Mutating an antibody Fv against ClpS

The starting design was an antibody Fv, with its heavy chain (HC) and light chain (LC) set against a helical face and adjoining loop of ClpS, the ATP-dependent Clp protease adapter protein from a Picosynechococcus.

Target: MSTGVIEKRSAATVRKPAPRYRVLLHNDDFNPMEHVVQTLIQTVAGLTQPQAVSIMMEAHTNGLALVITCVQEHAEFYCETLKSHGLSSTIEPDD

Starting design: VH: EVQLVESGGVLVKPGGSLKLSCAASGFTFSNYFMSWVRQTPEKRLEWVATINKDGSQKYYTDDVKGRFTVSRDNARNNLFLQMSHLRSEDTGIYYCSRLTKFGTADFWGRGTTLTVSS VL: DIQMTQSPTSLSVSVGETVTITCRISENKVAFVAWYQQKEGKSPQLLVYANDKLADGVPSRFSGSGSGTQYSLKINSLQSEDFGNYYCQHTFSYPYTFGGGTKVEIK

The predicted pose of the binder on its target:
Amino acid sequence: MSTGVIEKRSAATVRKPAPRYRVLLHNDDFNPMEHVVQTLIQTVAGLTQPQAVSIMMEAHTNGLALVITCVQEHAEFYCETLKSHGLSSTIEPDD
Amino acid sequence: EVQLVESGGVLVKPGGSLKLSCAASGFTFSNYFMSWVRQTPEKRLEWVATINKDGSQKYYTDDVKGRFTVSRDNARNNLFLQMSHLRSEDTGIYYCSRLTKFGTADFWGRGTTLTVSS
Amino acid sequence: DIQMTQSPTSLSVSVGETVTITCRISENKVAFVAWYQQKEGKSPQLLVYANDKLADGVPSRFSGSGSGTQYSLKINSLQSEDFGNYYCQHTFSYPYTFGGGTKVEIK
Repeated sequence: MSTGVIEKRSAATVRKPAPRYRVLLHNDDFNPMEHVVQTLIQTVAGLTQPQAVSIMMEAHTNGLALVITCVQEHAEFYCETLKSHGLSSTIEPDD
Repeated sequence: EVQLVESGGVLVKPGGSLKLSCAASGFTFSNYFMSWVRQTPEKRLEWVATINKDGSQKYYTDDVKGRFTVSRDNARNNLFLQMSHLRSEDTGIYYCSRLTKFGTADFWGRGTTLTVSS
Repeated sequence: DIQMTQSPTSLSVSVGETVTITCRISENKVAFVAWYQQKEGKSPQLLVYANDKLADGVPSRFSGSGSGTQYSLKINSLQSEDFGNYYCQHTFSYPYTFGGGTKVEIK
């Protein structure tokens, strides 16, 4: 009379969304503004030019700017791609 | 204290060649884009060239492409402008400048005067 | 290429007056405009960058403003040390073109 494996689910055990990570751009006093903006637009799908300019300005002013929040695999890809173009970037968990 | 000192400006005949130098001190030279800007006898300012941190990317105004080459020696804190096929229109004061990330020159040298005349 | 049309070419003014110098950019695209002051026999010095940000050590009587194709430098209550030439520059994308300059001289 084995009922086999019963997957127990309750409202308290509903699967959580995949962890999200913040992709950060650090201040960069050395690359031209146009390079920073174009790299952001080319790397992050759907990022508009005004958004990229705002991100660059925030990084300059505050030392750090949020580029995008996404799942870890995409965040790692974006961060490494930004770094491969000479920009300073890190990721961190979004919690 | 930031200092930029240009040298090498002289009188040269049209068609001649000349290399300008800029000695930098008081900051970490290799961390900055650098530019050459010239001032005509009519007092107009003209951007000439910009070079990135390691010298791998160089940008020029159209009038000087193919005739001028910007370069840098980060070990010795020097910026250079190699000029050839000089024209009378190249006459002016040549300034070395340090660029911020906004592309603005926050420090300028005293300039060196180039005169191209027969 | 972006052209910078600066006006007026010259101003004759007295100490204490307010001066406004304008630059028009030939295209309506992203622009960062810088303003420089050059006194007779000296090299240019940065006053304003990124349209409206005052460079370190520049007196607060100087201000930059503008958006789109129109940018301005304002000098409130001009002082005797403010006479000289003023230049705007576009600095977002190459070429980094300068305006033609404005001579501010004593009336």

Numbering runs sequentially along each chain; antibody residues carry HC or LC, and all others belong to the target. The HC lay over the loop from Asp29 to Pro32, while phenylalanines from both chains gathered around helical Met33. Every structure and outcome here was computed, and none was checked by experiment.

1. The first mutant was HC Phe102Leu, in CDR-H3, where the phenylalanine rested against Met33, Met57 and His60. Predicted binding was reduced. The model could not place the mutant reliably; leucine probably covered this patch less well than a flat ring.

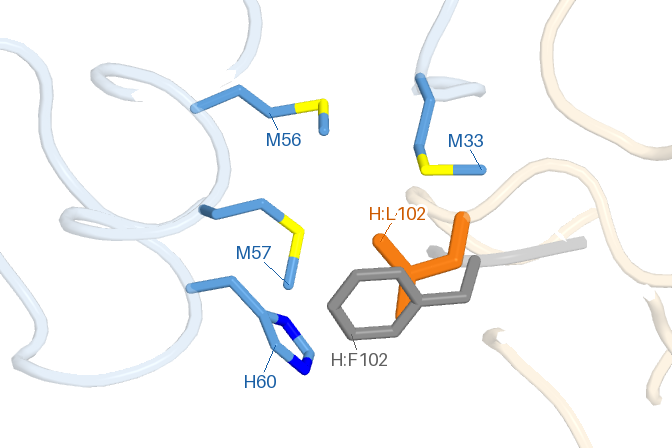
HC Phe102Leu beside Met33, Met56, Met57 and His60, with the old side chain gray, the new one orange and target residues blue. The close-ups each come from a single predicted structure, whose polar contacts are dashed; the text goes by what most predictions agree on, which may be fewer bonds.

2. Next came LC Phe32Leu in CDR-L1 with LC Phe92Leu in CDR-L3. The first ring touched Met33, Met56 and Met57, the second Met33, Glu34 and Val37. The pair underperformed in silico. Its placement was uncertain, and shrinking both side chains may have left Met33 poorly enclosed.

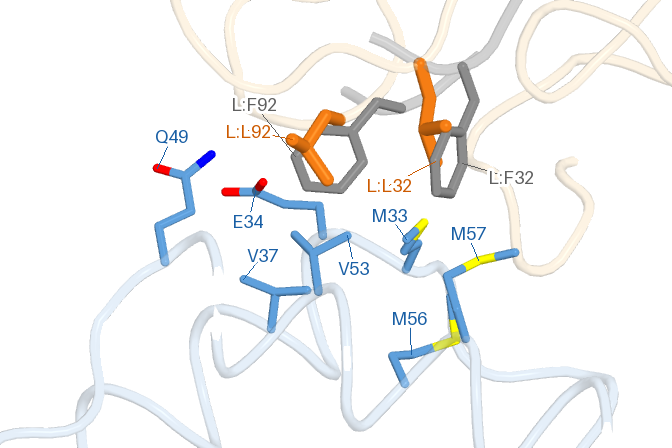
LC Phe32Leu and LC Phe92Leu near Met33, Val37, Met56 and Met57.

3. This mutant combined HC Phe33Arg, HC Lys101Leu and LC Phe32Leu. HC Phe33, in CDR-H1, lay on Phe30, Asn31 and Pro32; HC Lys101 met Asp29 and Met56; LC Phe32 faced the methionines. Predicted binding fell sharply, and no dependable pose emerged. Losing two rings and a positive charge beside an aspartate could all have contributed.

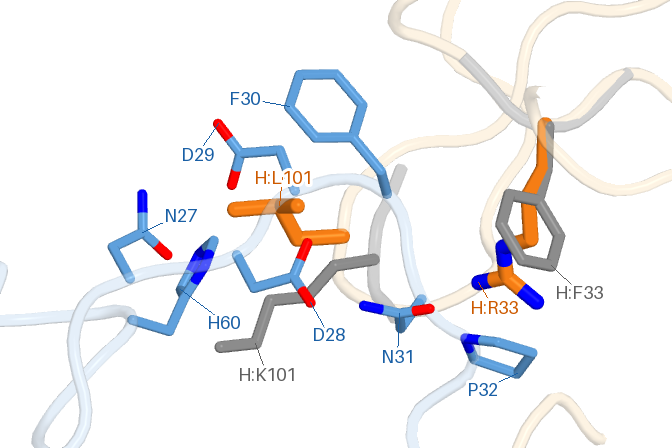
HC Lys101Leu and HC Phe33Arg, overlaid on the parent pose, with Asp29, Phe30, Asn31 and Pro32.

4. HC Phe102Ile replaced the ring on Met33, Met57 and His60, while LC Thr91Leu changed a residue that only grazed Met33. The mutant underperformed badly in silico. Its contacts could not be established, but branched isoleucine may have been a poor substitute for the ring, or the larger leucine may have crowded its neighbors.

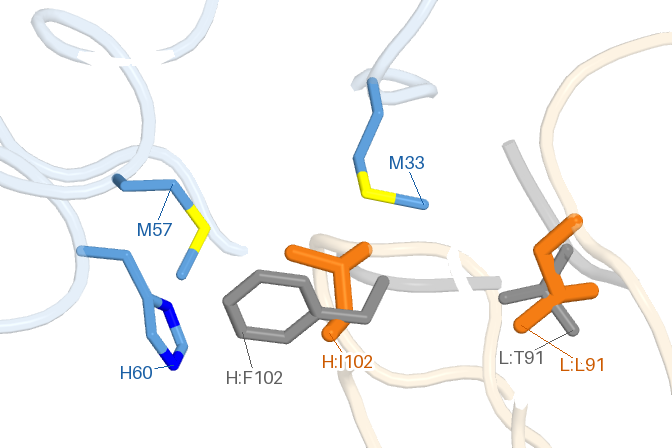
HC Phe102Ile and LC Thr91Leu, overlaid on the parent pose, with Met33, Met57 and His60.

5. HC Phe102Leu was then paired with LC Phe32Leu, changing two rings that shared Met33 and Met57. Predicted binding was greatly reduced, with no trustworthy placement. Since HC Phe102Leu alone had cost less, the LC ring apparently mattered too, plausibly because aromatic faces pack well against methionine.

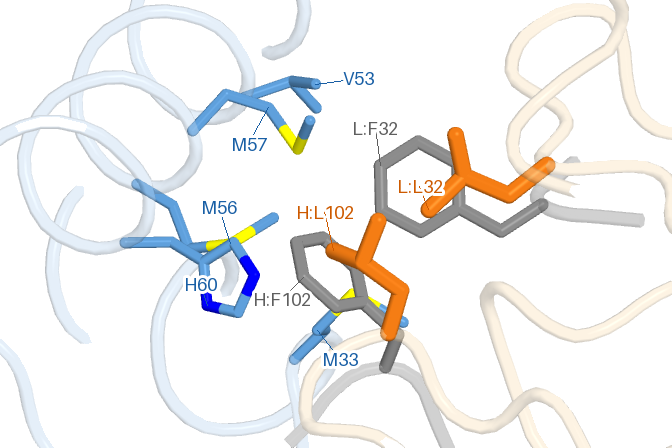
HC Phe102Leu and LC Phe32Leu around Met33, Met56, Met57 and His60.

6. In CDR-L3, LC Ser93Arg and LC Tyr96Phe altered a serine touching Glu34 and a tyrosine brushing Pro32. The parent sequence outperformed this mutant in silico. The pose was unresolved, leaving the cause unclear, but a positive charge placed near Glu34 was not enough in this combination.

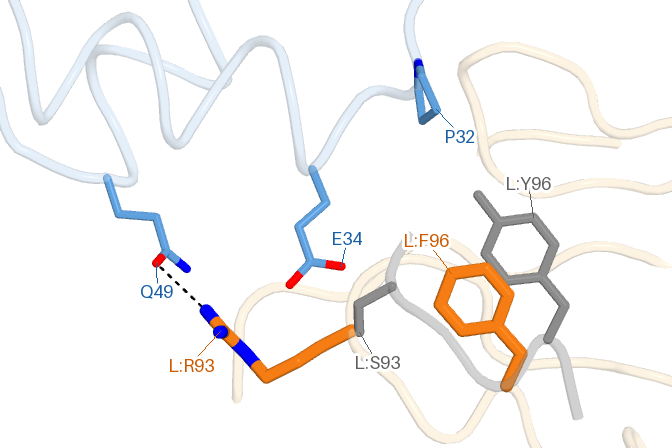
LC Ser93Arg and LC Tyr96Phe with Pro32, Glu34 and Gln49.

7. HC Asn31Leu changed a CDR-H1 contact with Phe30, and LC Phe32Trp enlarged the ring on Met33, Met56 and Met57. Together they lowered predicted binding. No firm pose was found; tryptophan may have been too bulky, although the loss of the asparagine could equally have been responsible.

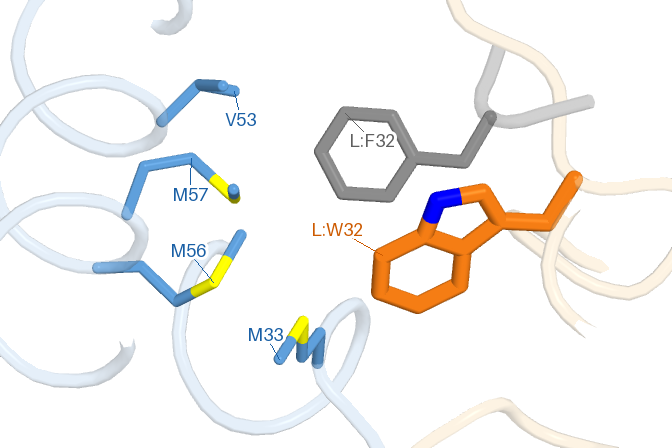
LC Phe32Trp beside Met33, Val53, Met56 and Met57.

8. The next mutations were HC Lys101Arg, at the contact with Asp29 and Met56, and LC Phe92Met, at the contact with Met33, Glu34 and Val37. The mutant underperformed in silico and could not be positioned with confidence. Arginine preserved the charge, so its broader tip or the flexible methionine may have fitted poorly.

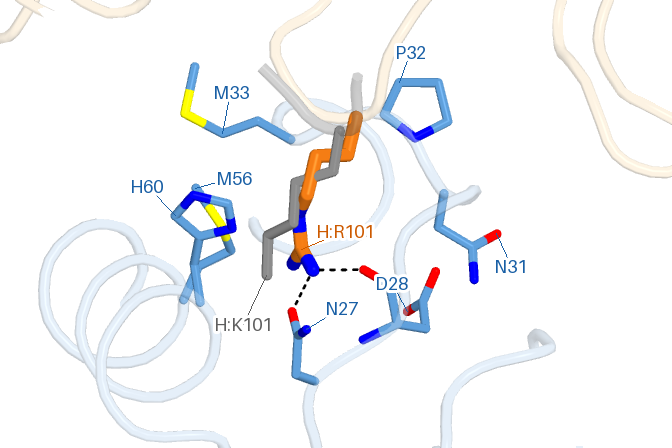
HC Lys101Arg with Asn27, Asp28, Met33, Met56 and His60.

9. This mutant carried HC Gln57Ile, HC Phe102Tyr and LC Phe92Leu. The CDR-H2 glutamine had no stable contact; HC Phe102 touched Met33, Met57 and His60, and LC Phe92 touched Met33, Glu34 and Val37. Predicted binding improved, and this became the parent sequence. In a shifted pose, HC Ile57 packed against His35 and His85, HC Tyr102 kept Met33 and hydrogen-bonded to His60, and LC Leu92 retained Met33. His35 also gained packing from HC Phe33 and a hydrogen bond from HC Tyr59, while HC Leu99 reached Pro32. HC Phe33 left Phe30, LC Val30 left Gln49, and LC Phe32 left Met56. Engaging the histidines probably outweighed those losses, though no single mutation could be credited.

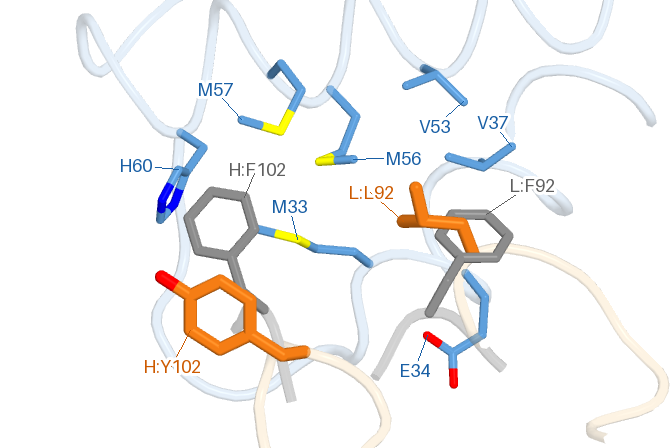
LC Phe92Leu and HC Phe102Tyr with Met33, Val37, Met57 and His60.

10. HC Tyr59Phe removed the CDR-H2 hydroxyl at the hydrogen bond with His35. Predicted binding was reduced. The phenylalanine made no lasting contact, HC Ile57 lost His35, and HC Leu99 lost Pro32. The hydroxyl therefore seemed to anchor this edge of the interface.

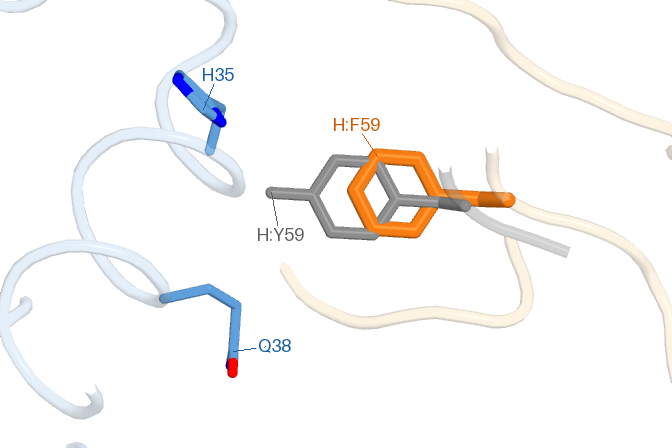
HC Tyr59Phe with His35 and Gln38.

11. HC Leu99Pro changed a CDR-H3 residue that leaned on Pro32. It outperformed the parent sequence in silico and was carried forward. The proline had no persistent target contact, although LC Val30 picked up Pro50. These contacts hardly explained the gain; proline may have stiffened the loop in a useful shape.

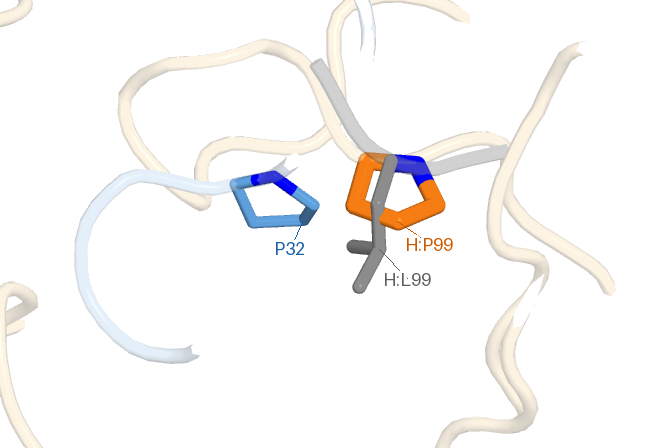
HC Leu99Pro beside Pro32.

12. HC Tyr32Phe, HC Tyr102Leu and LC Leu92Phe came together. HC Tyr32 had touched Phe30, and the other two had touched Met33. Predicted binding dropped steeply, and the pose became uncertain. The mutations were not separated, but the result agreed with earlier losses whenever HC position 102 gave up its ring.

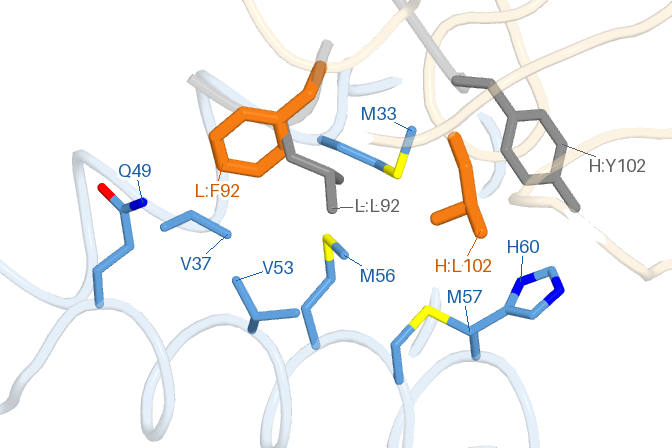
LC Leu92Phe and HC Tyr102Leu with Met33, Val53, Met57 and His60.

13. HC Lys53Leu replaced a CDR-H2 lysine lying against Phe30, and LC Tyr96Lys replaced a tyrosine that by now packed against and hydrogen-bonded to Glu34. Predicted binding improved greatly, making this the new parent sequence. LC Lys96 kept the packing and formed a salt bridge with Glu34, whereas HC Leu53 only skimmed Phe30. LC Leu92 gained Val53, and HC Lys101 lost its packing on Met33. The charge pair was the likeliest explanation, though neither mutation was tried alone.

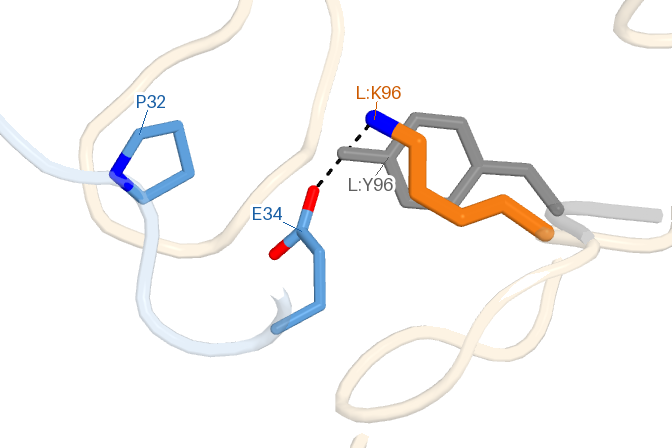
LC Tyr96Lys with Pro32 and Glu34.

14. HC Leu53Phe enlarged the side chain skimming Phe30, while LC Phe32Val shrank the one on Met33 and Met57. This mutant underperformed in silico. HC Phe53 settled against Phe30 and Asn31, but LC Val32 made no stable contact. HC Lys101 regained Met33 but lost a salt bridge to Asp29; HC Tyr102 added packing on His60, and HC Phe33 lost Asn31. The extra packing apparently could not repay the lost methionine cover and charge pair.

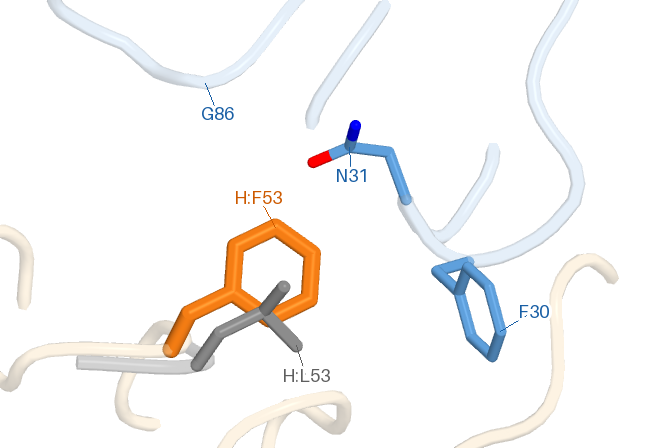
HC Leu53Phe with Phe30, Asn31 and Gly86.

15. HC Lys101Pro replaced a well-connected residue. The lysine formed the Asp29 salt bridge, packed against His60, and hydrogen-bonded to Asn27, His60 and the Asp28 backbone, while its own backbone bonded to that of Met33. Predicted binding was reduced. Only the backbone bond survived, suggesting that this polar pocket needed lysine's reach and charged tip.

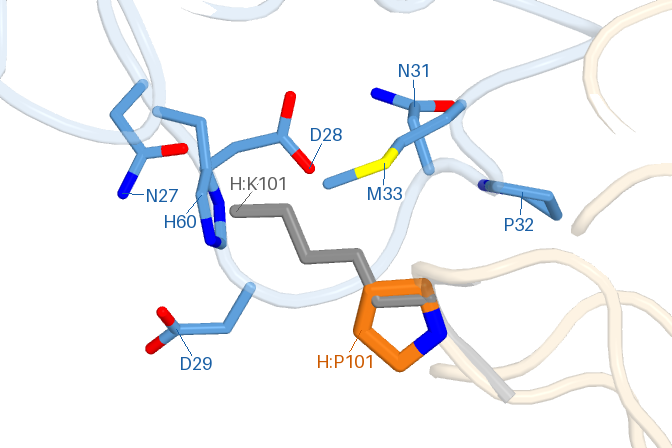
HC Lys101Pro with Asn27, Asp28, Asp29, Met33 and His60.

16. This mutant combined HC Tyr59Pro, HC Tyr102Arg and HC Gly103Lys. HC Tyr59 hydrogen-bonded to His35 and packed on it and Gln38; HC Tyr102 touched Met33 and bonded to His60; the glycine lightly met Pro32 and Glu34. It fell far behind the parent sequence in silico. HC Arg102 formed a salt bridge with Asp29, but the proline and new lysine held no steady contacts. HC Ile57 lost both histidines and HC Phe33 lost Asn31. New packing on Phe30, Met33 and Val53 elsewhere, even with that salt bridge, seemingly could not replace the tyrosine anchors.

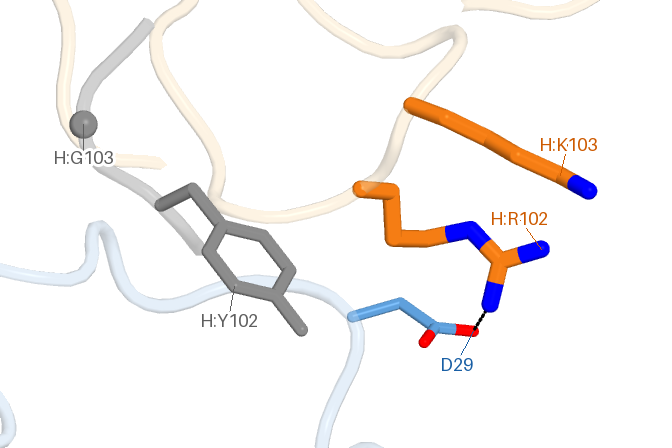
HC Tyr102Arg and HC Gly103Lys with Asp29, the old binder overlaid on the new pose.

The best design overall was mutant 13, which had a confidently modelled interface and far outperformed the start in silico. It carried HC Lys53Leu, HC Gln57Ile, HC Leu99Pro, HC Phe102Tyr, LC Phe92Leu and LC Tyr96Lys.

Final design: VH: EVQLVESGGVLVKPGGSLKLSCAASGFTFSNYFMSWVRQTPEKRLEWVATINLDGSIKYYTDDVKGRFTVSRDNARNNLFLQMSHLRSEDTGIYYCSRPTKYGTADFWGRGTTLTVSS VL: DIQMTQSPTSLSVSVGETVTITCRISENKVAFVAWYQQKEGKSPQLLVYANDKLADGVPSRFSGSGSGTQYSLKINSLQSEDFGNYYCQHTLSYPKTFGGGTKVEIK

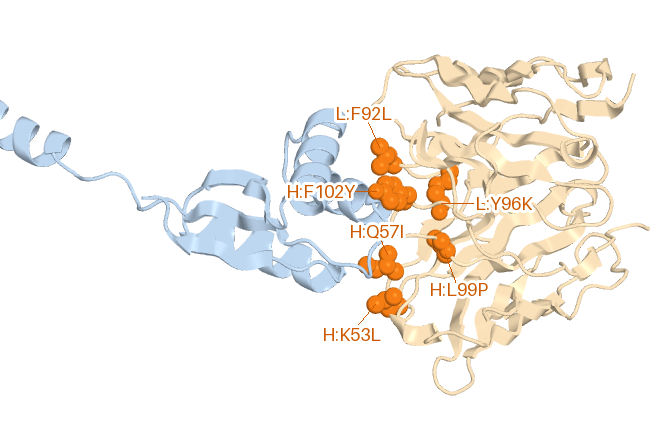
The whole final complex, with the target pale blue, the binder pale orange and side chains differing from the start as orange spheres.

The predictions favored a hydrophobic center with well-placed polar anchors. Around Met33, they favored phenylalanine at LC 32, also covering Met57, and a ring at HC 102, where tyrosine could bond to His60. Leucine sufficed at LC 92 in the shifted pose. On the flanks, they favored lysine at HC 101 for the pocket around Asp29 and lysine at LC 96 for Glu34. His35 was best served by the hydroxyl of HC Tyr59, with HC Ile57 and HC Phe33 packing alongside. Proline was preferred at HC 99 despite making no steady contact.

The changes to avoid, by these predictions, were replacing the rings at LC 32 and HC 102 with non-aromatic side chains, removing the HC Tyr59 hydroxyl, and substituting HC Lys101. Added packing or a new salt bridge was not favored when it came at the expense of those anchors.